Interviewer: The target is a 4Fe-4S dicluster domain-containing protein from Balneolaceae, and the binder is a nanobody. Every structure and every outcome discussed here is computed, from predicted complexes scored at the binding interface, and none is measured.
Target sequence: MALLITDDCINCGYCLVECPNQAIYEPDMEWSLAEGTRLKGRVMVGEGREINAKKFHPPLSKQYHFIVPEKCSECKGAYDMPQCAEVCPNPESLRTGRHSEKIIGLLLKQFHMNPDVNE
Starting nanobody: QVQLQESGGGLVQAGGSLRLSCAASGSGYEVLVMGWYRQAPGKEREFVAGISIYGETLYADSVKGRFTISRDNDTVYLQMNSLKPEDTAVYYCAALAEDLDNPYKIYTYWGQGTQVTVSS

In silico complex, binder last:
């Protein structure tokens, strides 16, 4: 799971230096797995995908700072809390990895079955 | 808190179309699911359609193929085509939203409703 930056981001850049894996990029920047990590060679990143660690990939956003999900650990093991969230002046611009597509799909099913059971 | 503002209801002849809108506003929350319920006089409120932040949708069988739900940020739309008299109801926008200060606490919010009347 990974944190995500939303379009509520104001592009202040405070989060860039706080990420232990350099998972956060400025708008329109290419990214690689190797930047800010010890990853080398071909790396399995899920769903049968392999990526060369040094290969650069297109930006995930041209308008906002973005988090590369494959590089985001939510700071597990390094810090008690995601460091980018502690410095973000607009916390609504960040979503937690607890909001995975599977978990959100379960919420949609709950909305269908019983929308008022949420306390 | 999240506040939901509905629009687009009205009177239409059978076979016609309407487009409902619902805008969510507020701070300190993330809206994860939005959708529509409806209530006809003397009946229980029933599910119509829902959509997630990832664009996954669900529809009630009674509206499938006629209604289309869509979402743009925190605004949800319901395009209602081939309307029938049995679609007459108050349509309520609803949302599931997470409190950003209390992760895992998800609350349900309801709009005030908009009347849709389909004449024969």

Interviewer: The first mutant has valine in place of Thr57, in CDR2. What does the threonine touch beforehand?

Designer: Counting straight along the chain, Thr57 sits late in CDR2. The parent sequence has no predicted pose reliable enough to read contacts from, so its role is unknown. The replacement is predicted to be neutral, and the parent sequence stays as it is. The mutant's pose is no more trustworthy. Threonine and valine are close in size, which may be why so little changes.

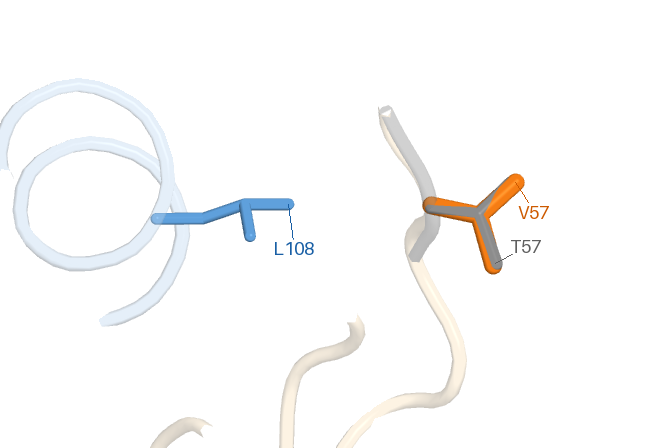
Valine (orange) in place of the nanobody's Thr57 (gray), with the target's Leu108 in blue. The close-ups each come from a single predicted structure, whose polar contacts are dashed; the text follows the consensus of the predictions, so the two can differ.

Interviewer: Next, aspartate in place of Leu96, in CDR3. That puts a charge where there was a greasy side chain.

Designer: Again, there is no dependable pose to show what Leu96 touches. The mutant is disfavored by the calculation, so leucine stays. Its own pose is unreliable too, so the contacts can't explain the loss. A reasonable inference is that this position prefers an oily side chain to a charged one.

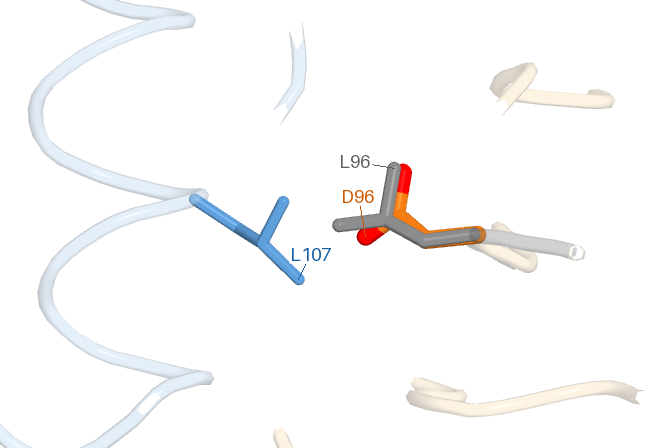
Aspartate (orange) in place of the nanobody's Leu96 (gray), near the target's Leu107 (blue).

Interviewer: What about leucine in place of Tyr107, further along CDR3?

Designer: Tyr107 is an aromatic residue near the end of the loop, and its contacts can't be read with confidence either. By the score, the mutant is neither superior nor inferior, and the tyrosine is kept. With no reliable pose on either side of the comparison, the contacts offer no reason. All this says is that losing the ring and its hydroxyl costs little in this background.

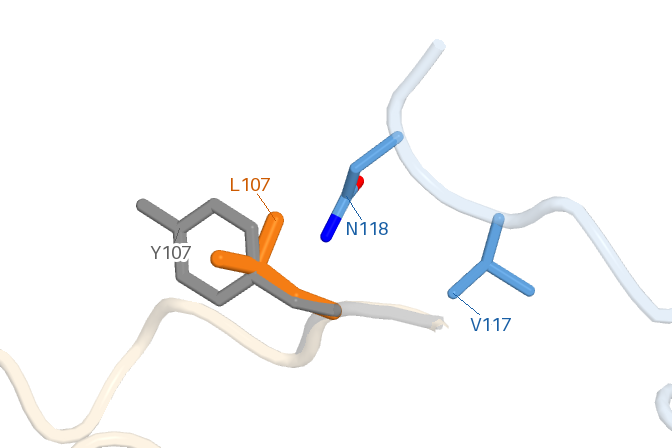
Leucine (orange) in place of the nanobody's Tyr107 (gray), with the target's Val117 and Asn118 in blue.

Interviewer: The same kind of swap comes three residues earlier: leucine in place of Tyr104.

Designer: Tyr104 is also in CDR3, and its contacts are just as uncertain. This mutant is about as likely to bind as the parent sequence, by the model, so nothing is carried forward. No trustworthy pose appears, and the contacts leave the result unexplained.

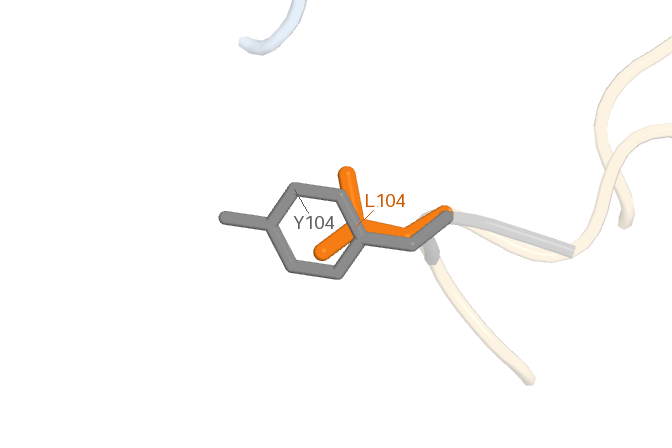
Leucine (orange) in place of the nanobody's Tyr104 (gray), with no target residue close enough to be drawn.

Interviewer: Now two replacements together in CDR2: threonine in place of Ser52 and aspartate in place of Tyr54.

Designer: Neither old residue has a contact we can trust. Serine to threonine adds a methyl group; tyrosine to aspartate removes a large ring and adds a negative charge. The double mutant is favored by the calculation and becomes the new parent sequence. It also has a pose clear enough to read. Thr52 packs against the target's Ile104 and Leu108, while Asp54 makes only slight contact with Ile104. The extra methyl may help Thr52 meet those oily residues, but the two replacements arrive together, so neither can claim the gain.

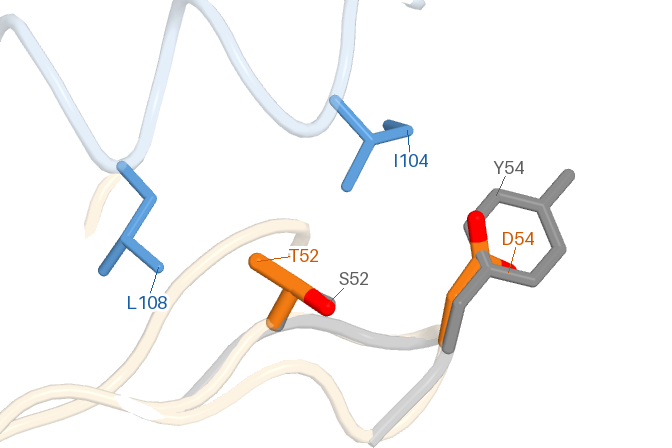
Threonine in place of Ser52 and aspartate in place of Tyr54 (new side chains orange, old ones gray), with the target's Ile104 and Leu108 in blue.

Interviewer: With that as the parent sequence, leucine goes in place of Asp54. Its neighbor on the target is an isoleucine, so grease would meet grease.

Designer: That is the tempting argument, since Asp54 only grazes the target's Ile104. Even so, the mutant is inferior by the score, and the aspartate stays. The reliable pose disappears as well, so there are no new contacts to compare. Perhaps the negative charge is worth more here than added oiliness, though the contacts show no partner for it.

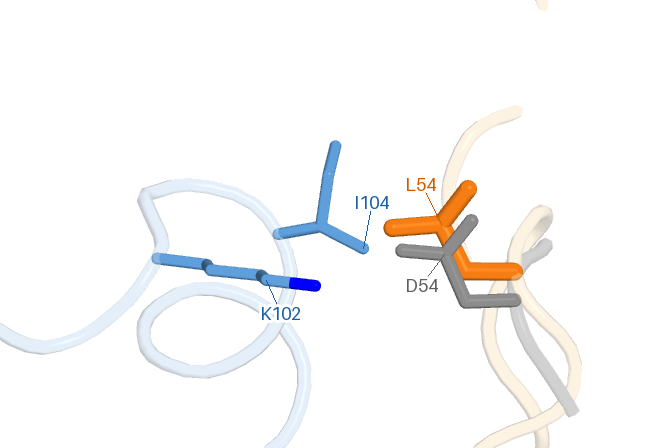
Leucine (orange) in place of the nanobody's Asp54 (gray), with the target's Lys102 and Ile104 in blue.

Interviewer: Another pair: tyrosine in place of Asp54, which restores the starting residue, and histidine in place of Tyr104.

Designer: Asp54 has its slight contact with the target's Ile104, and Tyr104 has an equally slight one with the target's Asp80. The model makes this double mutant less likely to bind, and neither replacement is kept. Confidence in the pose is lost. Removing the charge at 54 may contribute, as it may with leucine, but the histidine changes at the same time and the two effects can't be separated.

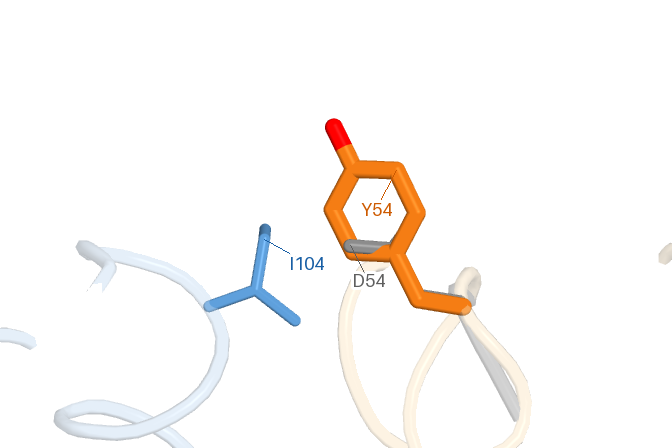
Tyrosine in place of Asp54 and histidine in place of Tyr104, drawn at position 54 with the new side chain orange, the old one gray and the target's Ile104 blue.

Interviewer: Then serine in place of Asp54, which is small and polar but uncharged.

Designer: The old contact is the same light touch on the target's Ile104. This replacement is predicted to be strongly deleterious, so Asp54 remains. No dependable pose survives. Serine is polar and leucine is oily, yet both do worse than aspartate; what they share is the missing negative charge. That makes charge the likeliest reason, still without a visible partner on the target.

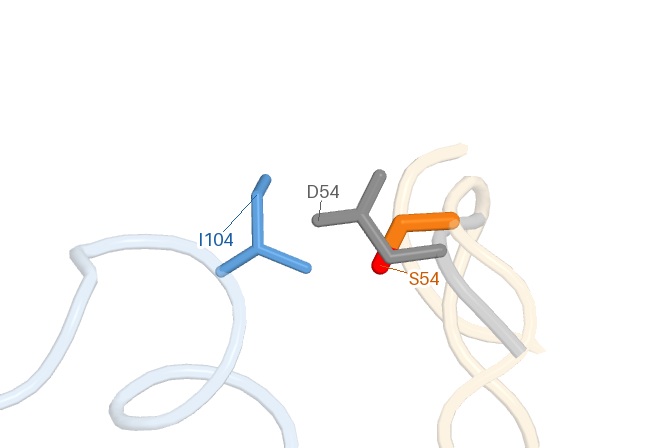
Serine (orange) in place of the nanobody's Asp54 (gray), beside the target's Ile104 (blue).

Interviewer: Moving to the start of CDR2, tyrosine goes in place of Gly50.

Designer: Gly50 has no side chain, and it lightly touches the target's Leu108 and Phe111. The mutant is heavily disfavored by the calculation, and glycine is retained. The confident pose goes with it. A likely reason is size: a large ring may not fit where glycine sits so close to two bulky target residues.

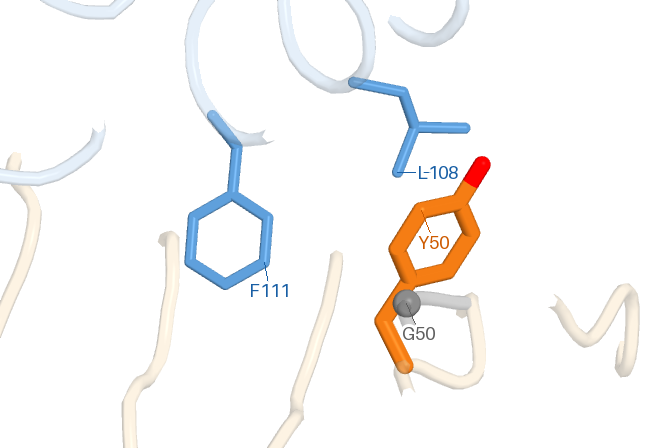
Tyrosine (orange) in place of the nanobody's Gly50 (gray), with the target's Leu108 and Phe111 in blue.

Interviewer: There is another glycine in CDR1. What happens with aspartate in place of Gly35?

Designer: Gly35 makes a faint contact with the target's Phe111. By the score, the mutant is far inferior, so the parent sequence is unchanged. Once more, no reliable pose remains. Aspartate brings both bulk and charge close to an aromatic ring, and either could be to blame.

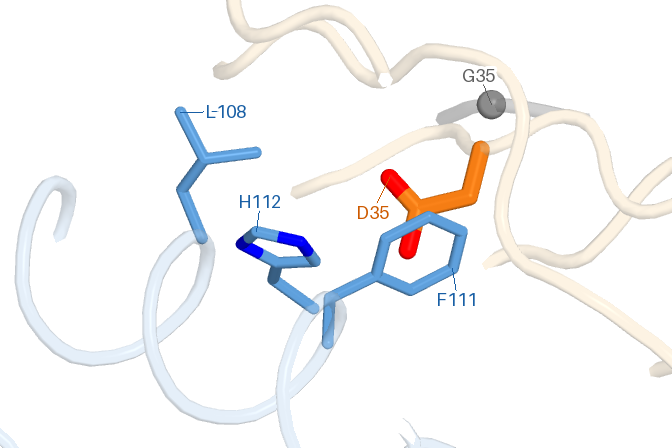
Aspartate (orange) in place of the nanobody's Gly35 (gray), with the target's Leu108, Phe111 and His112 in blue.

Interviewer: Back in CDR3, tryptophan goes in place of Thr108.

Designer: Thr108 is busy. Its side chain hydrogen-bonds to the backbone of the target's Pro115 and to Asn118, its own backbone makes another hydrogen bond to Asn118, and it packs against Pro115. The mutant is much less likely to bind, by the model, and threonine stays. The pose can no longer be trusted. Tryptophan is far larger and lacks threonine's hydroxyl, so lost hydrogen bonds and crowding are both plausible.

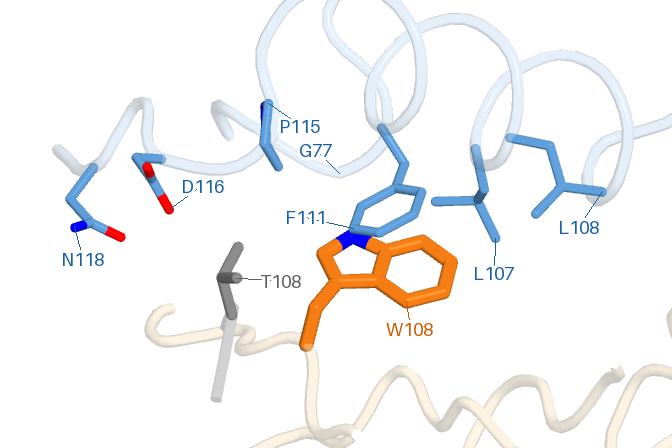
Tryptophan (orange) in place of the nanobody's Thr108 (gray), with the target's Gly77, Leu107, Leu108, Phe111, Pro115, Asp116 and Asn118 in blue.

Interviewer: Now threonine in place of Leu58, at the end of CDR2.

Designer: Leu58 packs against the target's Leu108 and His112, so a smaller, more polar side chain puts some of that contact at stake. The replacement is predicted to be beneficial, and threonine at 58 joins the parent sequence. Thr58 still packs against Leu108 but no longer reaches His112. With fewer contacts and a better result, the contacts don't explain the gain.

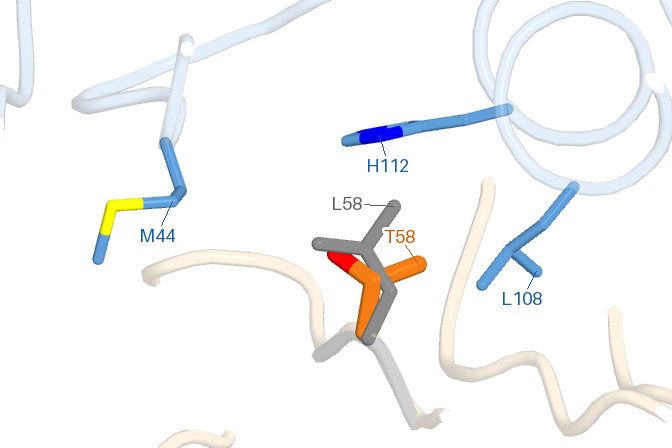
Threonine (orange) in place of the nanobody's Leu58 (gray), with the target's Met44, Leu108 and His112 in blue.

Interviewer: In CDR1, lysine goes in place of Val33.

Designer: Val33 packs against three target residues: Leu107, Leu108 and Phe111. The calculation strongly disfavors this mutant, so valine is kept. No confident pose is left. The probable reason is that a long, positively charged side chain suits this oily patch poorly.

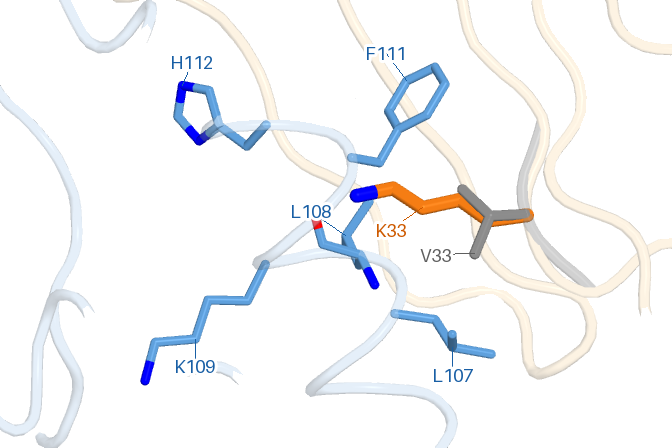
Lysine (orange) in place of the nanobody's Val33 (gray), with the target's Leu107, Leu108, Lys109, Phe111 and His112 in blue.

Interviewer: Position 104 returns, this time with glutamate in place of Tyr104.

Designer: In the current parent sequence, Tyr104 has no lasting contact with the target. The mutant is superior by the score, and Glu104 is carried forward. The new side chain only brushes the target's Asp80. Both are normally negative, so that contact is no obvious source of the gain, and the reason remains open.

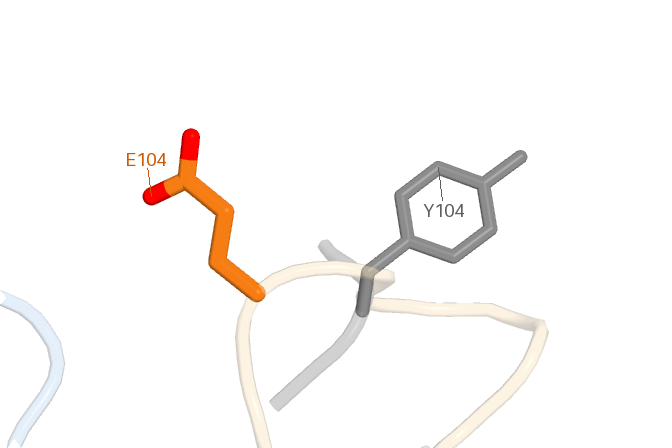
Glutamate (orange) in place of the nanobody's Tyr104 (gray), with no target residue close enough to be drawn.

Interviewer: Two neighbors change together next: histidine in place of Tyr107 and leucine in place of Thr108.

Designer: Tyr107 lightly touches the target's Asn118. Thr108 has the hydrogen bonds to Pro115 and Asn118 described earlier, plus its packing on Pro115. This double mutant is predicted to be severely deleterious, and neither replacement is kept. His107 holds no lasting contact. Leu108 packs against the target's Pro115 and Asp116 but makes none of the hydrogen bonds, and nearby Ile106 of the nanobody loses its packing on the target's Gly77. The lost hydrogen bonds are a likely cause, though the pair can't be pulled apart.

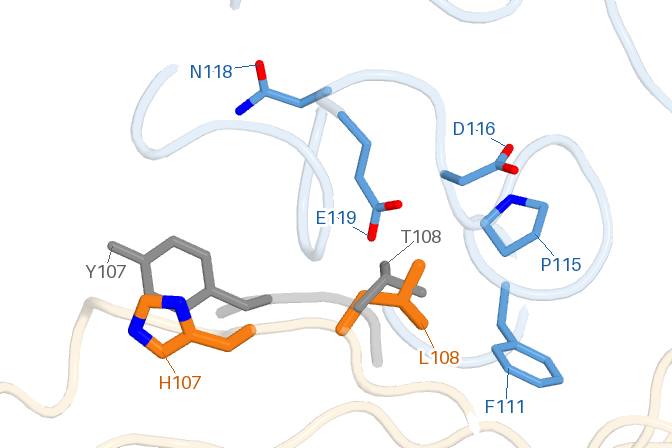
Histidine in place of Tyr107 and leucine in place of Thr108 (new side chains orange, old ones gray), with the target's Phe111, Pro115, Asp116, Asn118 and Glu119 in blue.

Interviewer: And lysine in place of Thr52?

Designer: Thr52 packs against the target's Ile104 and Leu108. The mutant is far less likely to bind, by the model, so threonine stays. The pose becomes unreliable. As at Val33, a long charged side chain probably sits badly against oily target residues.

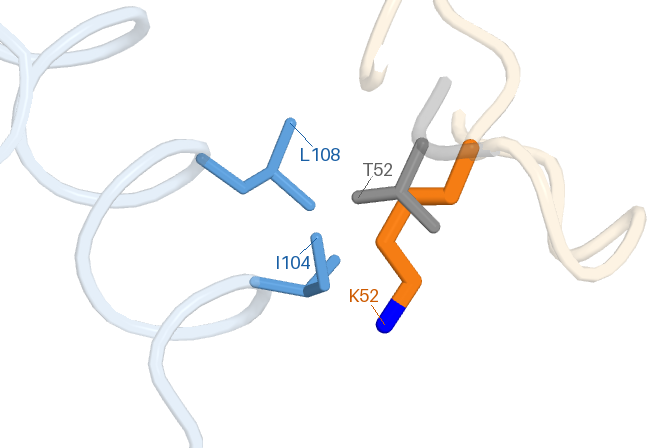
Lysine (orange) in place of the nanobody's Thr52 (gray), with the target's Ile104 and Leu108 in blue.

Interviewer: Which sequence stands as the best overall?

Designer: The one carrying Thr52, Asp54, Thr58 and Glu104. The calculation favors it by a wide margin over the starting nanobody, and its predicted interface is confident.
Best sequence: QVQLQESGGGLVQAGGSLRLSCAASGSGYEVLVMGWYRQAPGKEREFVAGITIDGETTYADSVKGRFTISRDNDTVYLQMNSLKPEDTAVYYCAALAEDLDNPEKIYTYWGQGTQVTVSS

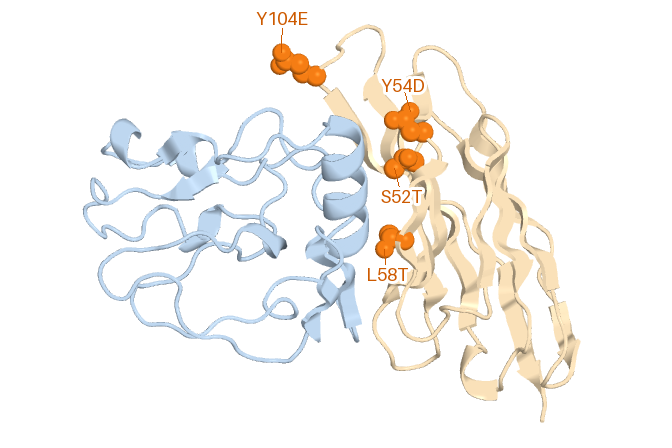
The whole complex, target pale blue and nanobody pale orange, with Thr52, Asp54, Thr58 and Glu104 as orange spheres.

Interviewer: So what does this target want from a binder?

Designer: The predictions favor a compact, mostly oily surface against the target's helix, around Ile104, Leu107, Leu108 and Phe111. On the nanobody, Leu32, Val33, Thr52, Ile53, Ala94 and Leu96 cover it. Lysine at 33 or 52 is heavily disfavored, and so is aspartate at 96, more mildly. Positions 35 and 50 are best left as glycine, given the results with aspartate and tyrosine.

At the edge of that patch, threonine is preferred to leucine at 58, and aspartate at 54 outscores leucine and serine. Tyrosine at 54 also loses, but only alongside a second change. Glutamate is preferred to tyrosine at 104, for reasons the contacts don't show.

Around the target's Pro115 and Asn118, the predictions favor a small side chain with a hydroxyl, as in Thr108. Tryptophan fails there, and so does leucine, though the leucine comes paired with His107. Charge pairs complete the modelled interface: the nanobody's Glu46 with the target's Lys40, Lys64 with Glu50, and Lys105 with Asp80. No mutant tests those three, so keeping them is a sensible default rather than a demonstrated need.